A minibinder against an archaeal EVE domain

The binder covered a surface of strands, loops and short helical stretches on the EVE domain-containing protein of Caldiarchaeum subterraneum. Lysines and arginines lay there among exposed aromatic and aliphatic side chains. All structures and binding outcomes described here were predicted by computer, and none was measured.

Target sequence: MGFWIFVVKDHVHGKEVIPAGAIASERVKHGFWLVSSRIAAMKELAEGGSAIFFSTGSEGRLFIGEGVFSQPPMPITDEMRFHIKGYPSEKLTHFIKLDMARLWTTPIKLEEVLENLSFIKNKLRWYGYFRGSVRKIPEQDYQYLVSAASSQS

Starting binder, 88 residues: DEYFDDYFTEEEEEEIERLLRRVRASGDPEALREFGNAMSDIYYLFDEDIELSPETAEVLIEHLKKKYAGTRVKELADLGIRFLRRKV

Modelled complex:
């Protein structure tokens, strides 16, 4: 069982930039997340775990919610892709079923917690730690973020 | 820690380093935040999860121009625009 950051970014659809928050809300509503088959962590994700959702884009850099998953990533069918809000990138090839997922009432701004996150060793280049769709993190960082979110409510 | 790869040319890496040093020297936390946010937006362009068509590149170029016009990090936005034009 691992601890993770799941990243969502703004998405371009036609002439429109769809905010990461709207994409995340749709995923949480329907209990799934999306990842690329090219991620190195695919085997570790298959073991299940807990995730913090991180959004980046026009709405800022926010930790926005949490989820739990126990099943391996599965390939997205064409039927699923047709119905997903925000038309995901063709490079997002797998979905992760979320057994529990929720958005926090008050998202946590990255800037408010950056100095306390141990997985971000280079604080000046923090942006490099959020490349791709998933990032494995230490349990202590997961617990810190969950505790910080609870304190704000 | 080396979480950066070779997305940027050596000249582009020096541009980024020079701007970061200037931003750090300013002592302005808002300037450092702006730098990080711009870099985050540019790294999105290198993200393997984004599909880059000519139409998508045009939307992203206009978005970067609007967002960073008149900001101290416009140089980073211009770097992202150069990348988008190289790819299409």
């Amino acid at each position: 069982m691992g601890f993770w950051i799941f990243v969502v970014k703004d998405h371009v659809h036609g002439k429109e930039v769809i905010p990461a928050g709207a994409i995340a809300s749709e995923r949480v509503k329907h209990g799934f997340w999306l990842v690329s088959s090219r991620i190195a962590a695919m085997k570790e994700l298959a073991e299940g775990g807990s995730a913090i959702f991180f959004s980046t884009g026009s709405e800022g850099r926010l930790f926005i919610g949490e989820g739990v998953f126990s099943q391996p990533p599965m390939p997205i069918t064409d039927e699923m892709r047709f119905h997903i809000k925000g038309y995901p990138s063709e490079k997002l090839t797998h979905f992760i079923k979320l057994d529990m997922a929720r958005l926090w009432t008050t998202p946590i701004k990255l800037e408010e917690v950056l100095e306390n996150l141990s997985f971000i060793k280079n604080k000046l280049r923090w942006y490099g730690y959020f490349r791709g769709s998933v990032r494995k993190i230490p349990e202590q960082d997961y617990q810190y973020l969950v505790s910080a979110a609870s304190s704000q409510s | 820690d080396e979480y950066f790869d070779d997305y940027f040319t050596e000249e582009e890496e020096e541009e980024i380093e020079r701007l970061l040093r200037r931003v750090r020297a300013s002592g302005d936390p808002e300037a450092l935040r702006e730098f990080g946010n711009a870099m985050s937006d540019i790294y999105y362009l290198f993200d393997e999860d984004i599909e880059l068509s000519p139409e998508t590149a045009e939307v992203l170029i206009e978005h970067l121009k609007k967002k960073y016009a008149g900001t101290r990090v416009k140089e980073l936005a211009d770097l992202g625009i150069r990348f988008l034009r190289r790819k299409v």

Each round tested one substitution against the reference, the best design up to that point, which was initially the starting binder.

The first round tested S40→D in binder helix 2, where serine hydrogen-bonded to target T56 and rested against W126. Predicted binding was reduced. Aspartate kept both contacts and added a salt bridge to target R61, so the cost may have come from stripping water from a carboxylate in a partly enclosed site.

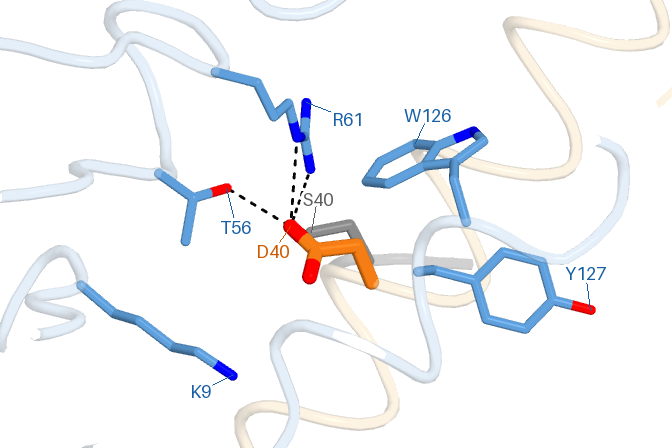
S40→D near target T56, R61 and W126, with the old side chain gray, the new one orange and target residues blue. Throughout, dashed lines are the polar contacts of just the one model drawn; the text goes by what most predictions agree on, which may be fewer bonds.

R33→K, in the same helix, replaced an arginine that lay against target E111 and formed a salt bridge with it. The change was predicted to be tolerated, and the reference stayed. Lysine preserved the bridge, suggesting that either positive group would serve.

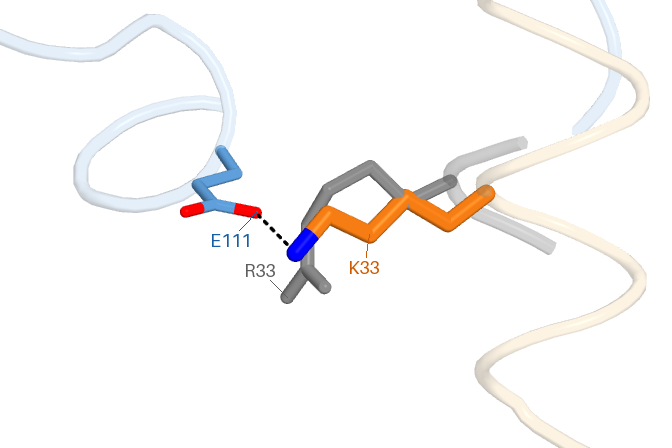
R33→K beside target E111.

E48→D shortened a binder loop residue that leaned on target R38 and paired with its charge. Predicted binding was unchanged. Aspartate lost R38, but its backbone hydrogen-bonded to target K91, and binder E55 met target G14 and K15, perhaps in compensation.

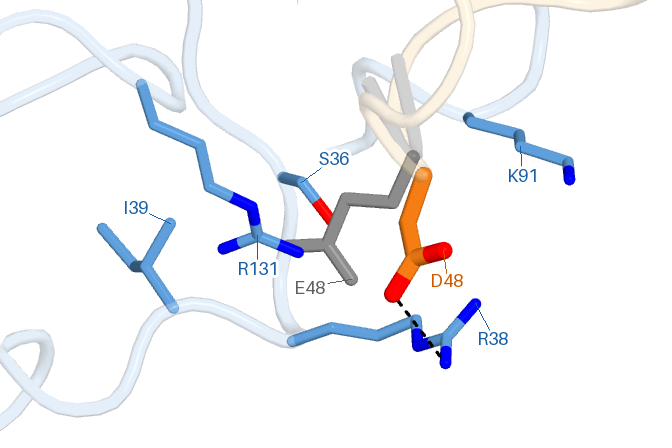
E48→D with target R38, I39 and K91.

D5→A removed a carboxylate from the binder's N-terminal loop, where it touched target R131 and formed a salt bridge. Computed binding stayed about level. Alanine made no lasting contact with the target, which implied that the bridge had contributed little.

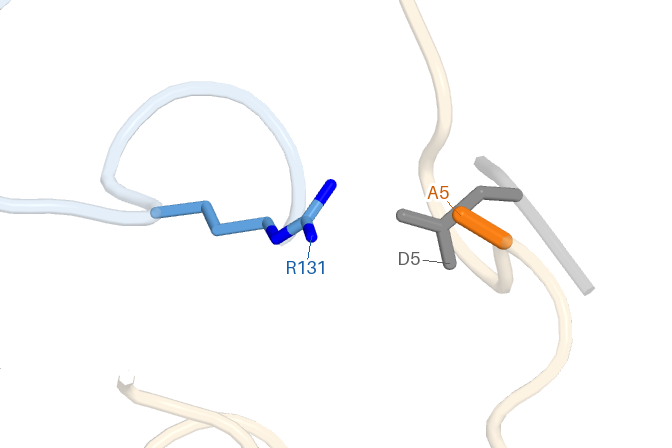
D5→A beside target R131.

D5→E instead lengthened the aspartate that paired with target R131. This was predicted to be tolerated as well. Glutamate only grazed the arginine, again suggesting a dispensable pairing, and D5 remained.

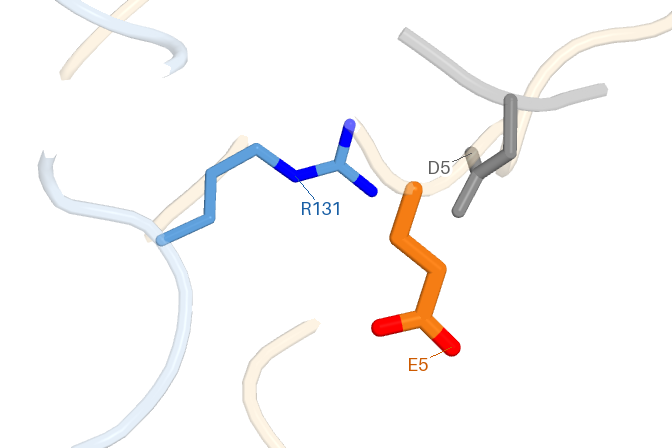
D5→E beside target R131.

In binder helix 1, E17→D shortened the salt-bridge partner of target R125. The calculation showed no clear preference, and E17 was kept. Aspartate still reached the arginine, so either length apparently suited the site.

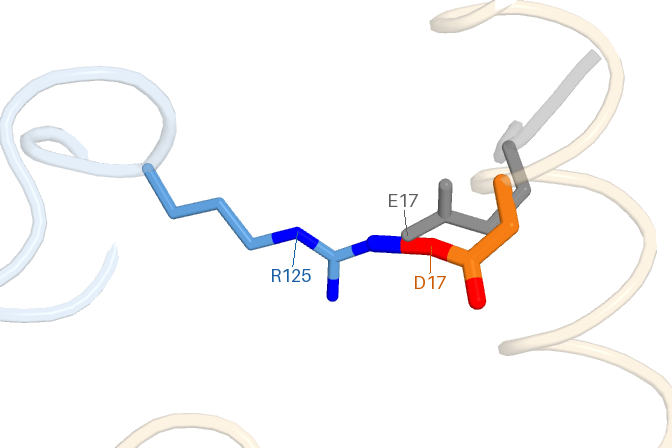
E17→D beside target R125.

G36→W placed a large ring in binder helix 2, where glycine had only brushed target W126 and Y127. The variant was expected to be a weaker binder. Tryptophan touched a broad patch, including target L114, L124 and W126, and hydrogen-bonded to E115. However, the binder shifted, separating its Y7 from target R131 and its E17 from R125. The ring probably prevented the helix from seating as before.

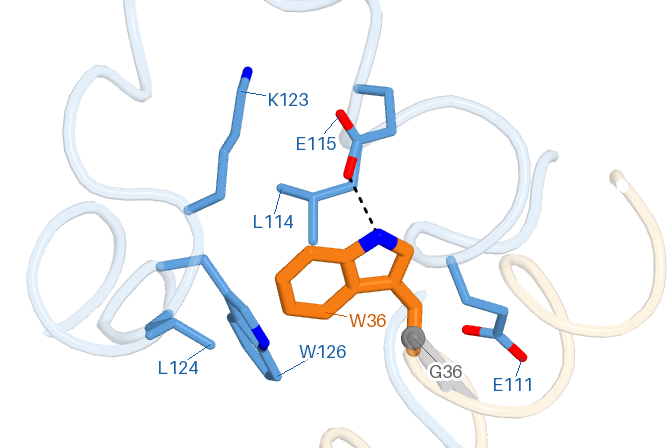
G36→W with target L114, E115, L124 and W126, the old binder laid onto the new pose.

Y44→Q, farther along helix 2, replaced a tyrosine that lay against target K9 and hydrogen-bonded to the backbone of D10. Predicted binding was improved, and this design became the reference. Glutamine kept the K9 contact without the hydrogen bond, while binder S40 came against target R61. A slimmer side chain may have let the helix settle, although the contacts alone did not explain the gain.

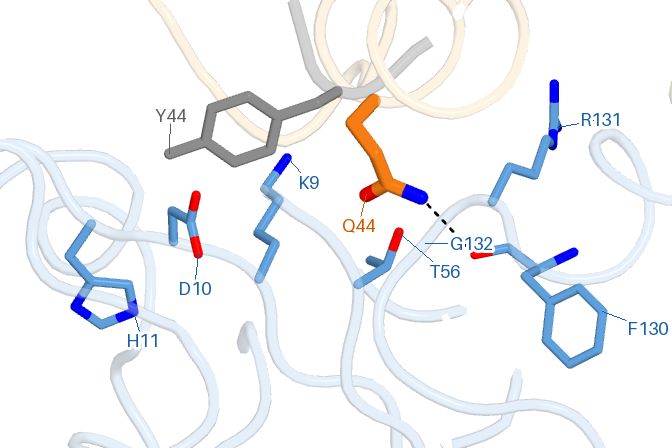
Y44→Q among target K9, D10, H11 and T56.

L20→F enlarged a helix 1 residue that had no consistent contact with the target. The substitution was predicted to be advantageous and joined Q44 in the reference. Phenylalanine reached target L124 and R125, plausibly covering nonpolar surface beyond the reach of leucine. Binder R33 lost its salt bridge to target E111 along the way.

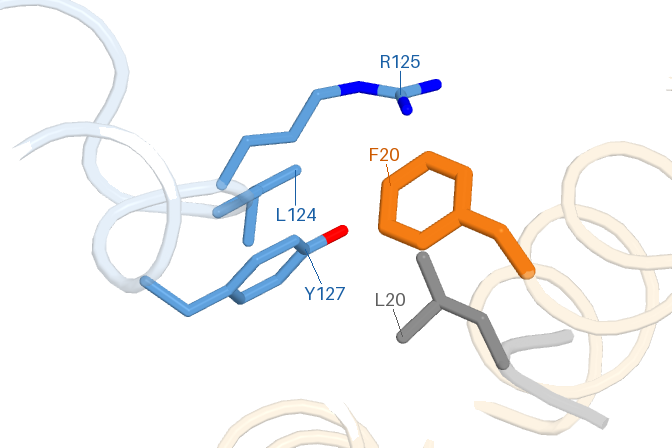
L20→F with target L124, R125 and Y127.

G36→K returned to the binder glycine that skimmed target W126 and Y127. Computed binding went down sharply. The complex could not be modelled with confidence, so no new contacts could be trusted. Together with the tryptophan result, this suggested too little room for a large side chain, whether aromatic or charged.

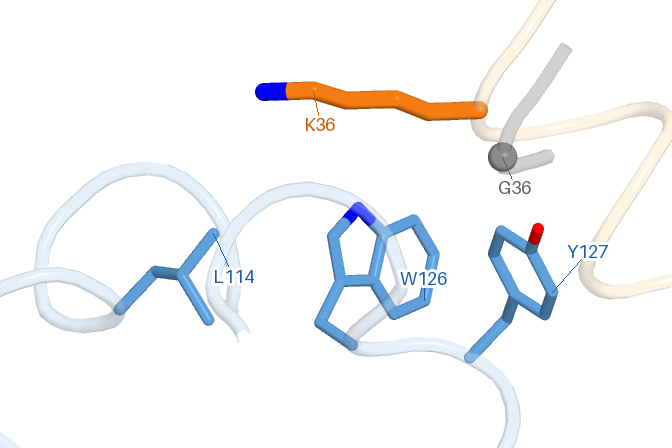
G36→K near target L114, W126 and Y127.

I50→L altered the branching of a binder loop residue in faint contact with target D10, S89 and K91. It was disfavored by the calculation. Leucine only grazed S89, and binder S40 lost its packing against target R61. Isoleucine may have shaped the loop better, but such light contacts gave no clear explanation.

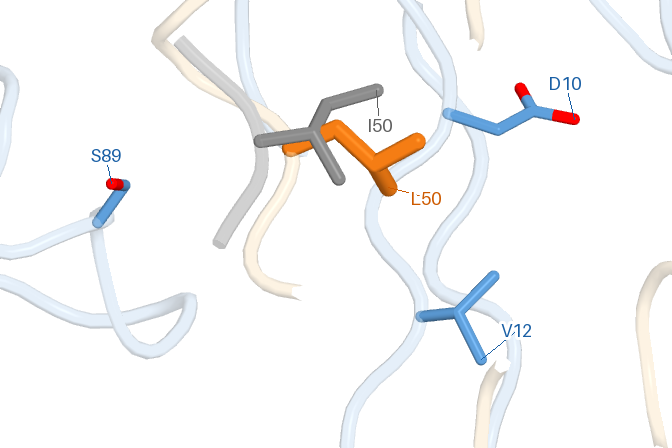
I50→L near target D10, V12 and S89.

T56→E introduced a charge in binder helix 3, where threonine rested on target V12. Predicted binding was reduced. Glutamate found no stable partner, probably because a long, charged side chain was a poor cover for valine.

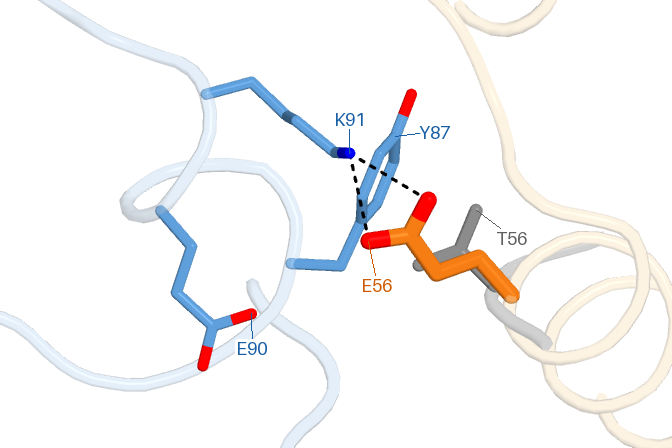
T56→E with target Y87, E90 and K91, the old binder laid onto the new pose.

D41→L exchanged the helix 2 aspartate that formed a salt bridge with target R61 for a nonpolar residue. The change was predicted to be damaging. Leucine met target D10 instead, the binder moved, and its N37 and S40 no longer packed against R61. The charge pair had probably helped to position the helix.

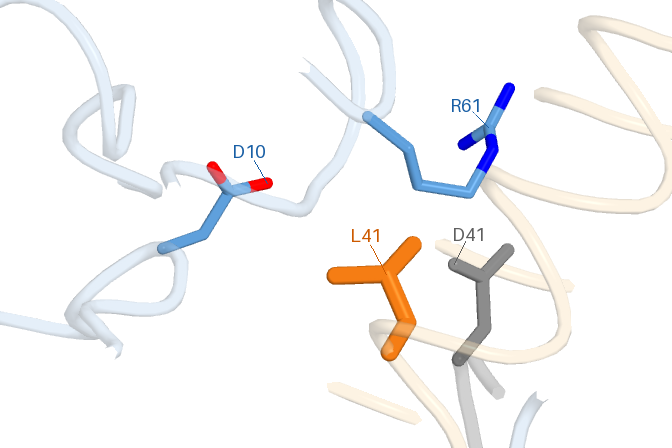
D41→L with target D10 and R61.

One turn away, N37→W replaced an asparagine that both touched and hydrogen-bonded to target R61. Computed binding went down. Tryptophan lay against target R61 and W126 but lost the hydrogen bond, and binder E51 parted from target E90. The added bulk seemed a poor exchange for a compact polar partner.

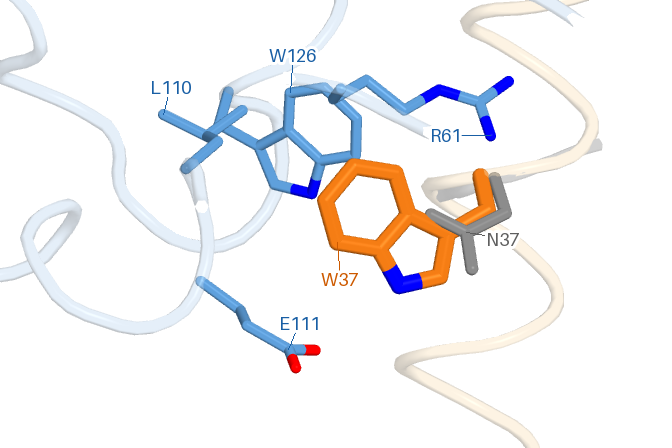
N37→W among target R61, E111 and W126.

V59→G removed a helix 3 side chain that pressed against target V12 and K15. The variant was expected to be a much weaker binder. Glycine scarcely reached target V12 and G14, and the binder changed position, loosening its loop contacts with target S89 and L92. Lost nonpolar packing and glycine's tendency to destabilize helices could both have contributed.

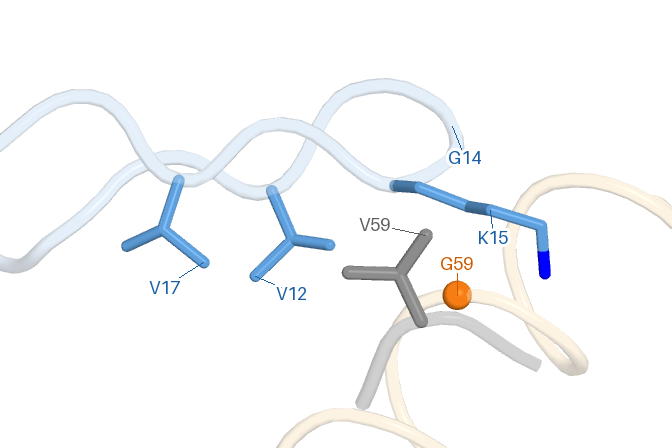
V59→G with target V12, G14 and K15.

L60→Y changed the next residue of helix 3, a leucine that also sat on target V12. Predicted binding was greatly improved, making this the new reference. Tyrosine kept the packing and added a hydrogen bond to the backbone of V12, while binder I50 closed onto target K9 and H11. The residue probably suited this strand because it could both cover a nonpolar side chain and satisfy a polar backbone group.

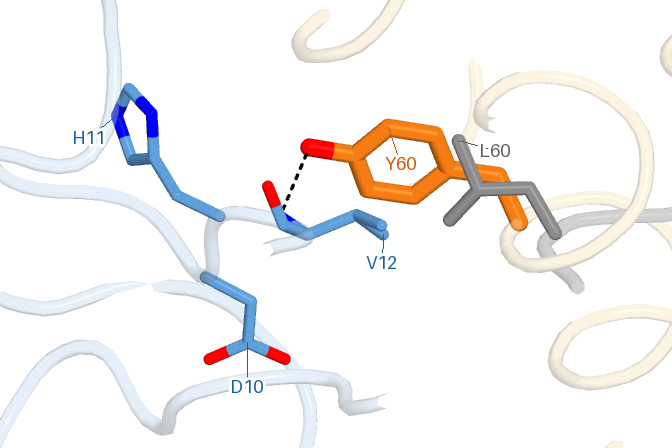
L60→Y with target D10, H11 and V12.

The best design therefore carried L20→F/Y44→Q/L60→Y. Its interface was modelled with confidence, and it was expected to be a much stronger binder than the starting design.

Final binder: DEYFDDYFTEEEEEEIERLFRRVRASGDPEALREFGNAMSDIYQLFDEDIELSPETAEVYIEHLKKKYAGTRVKELADLGIRFLRRKV

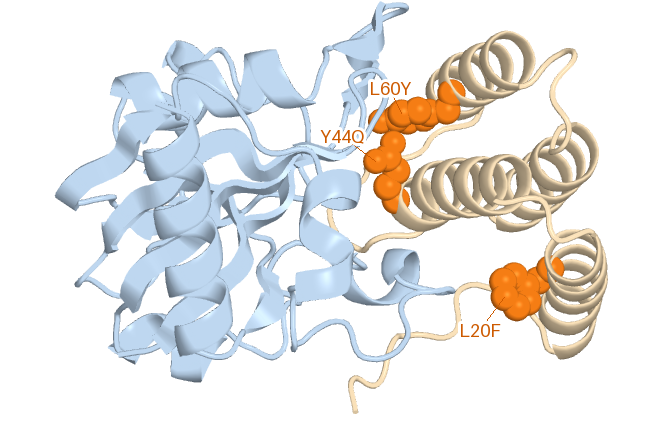
The final complex, with the target pale blue, the binder pale orange and side chains that differ from the start as orange spheres.

The predictions favored close packing around target V12, supplied by binder T56, V59 and a tyrosine at 60 that also bonded to the backbone. Around target R61 they favored compact polar residues: asparagine at binder position 37, neutral serine at 40 and acidic aspartate at 41. Glutamine was preferred to tyrosine at binder position 44, beside target K9, as was isoleucine to leucine at 50 and phenylalanine to leucine at 20, against target R125. Binder M39 and Y43 covered target Y127, and D47 and D49 paired with target K9, although these positions went untested.

The charged binder positions 5, 17, 33 and 48 accepted the replacements tried with little predicted effect. The changes to avoid, by the calculation, were large side chains in place of binder G36 or N37, an acid at 40 or 56, loss of the acid at 41, and removal of the side chain at 59.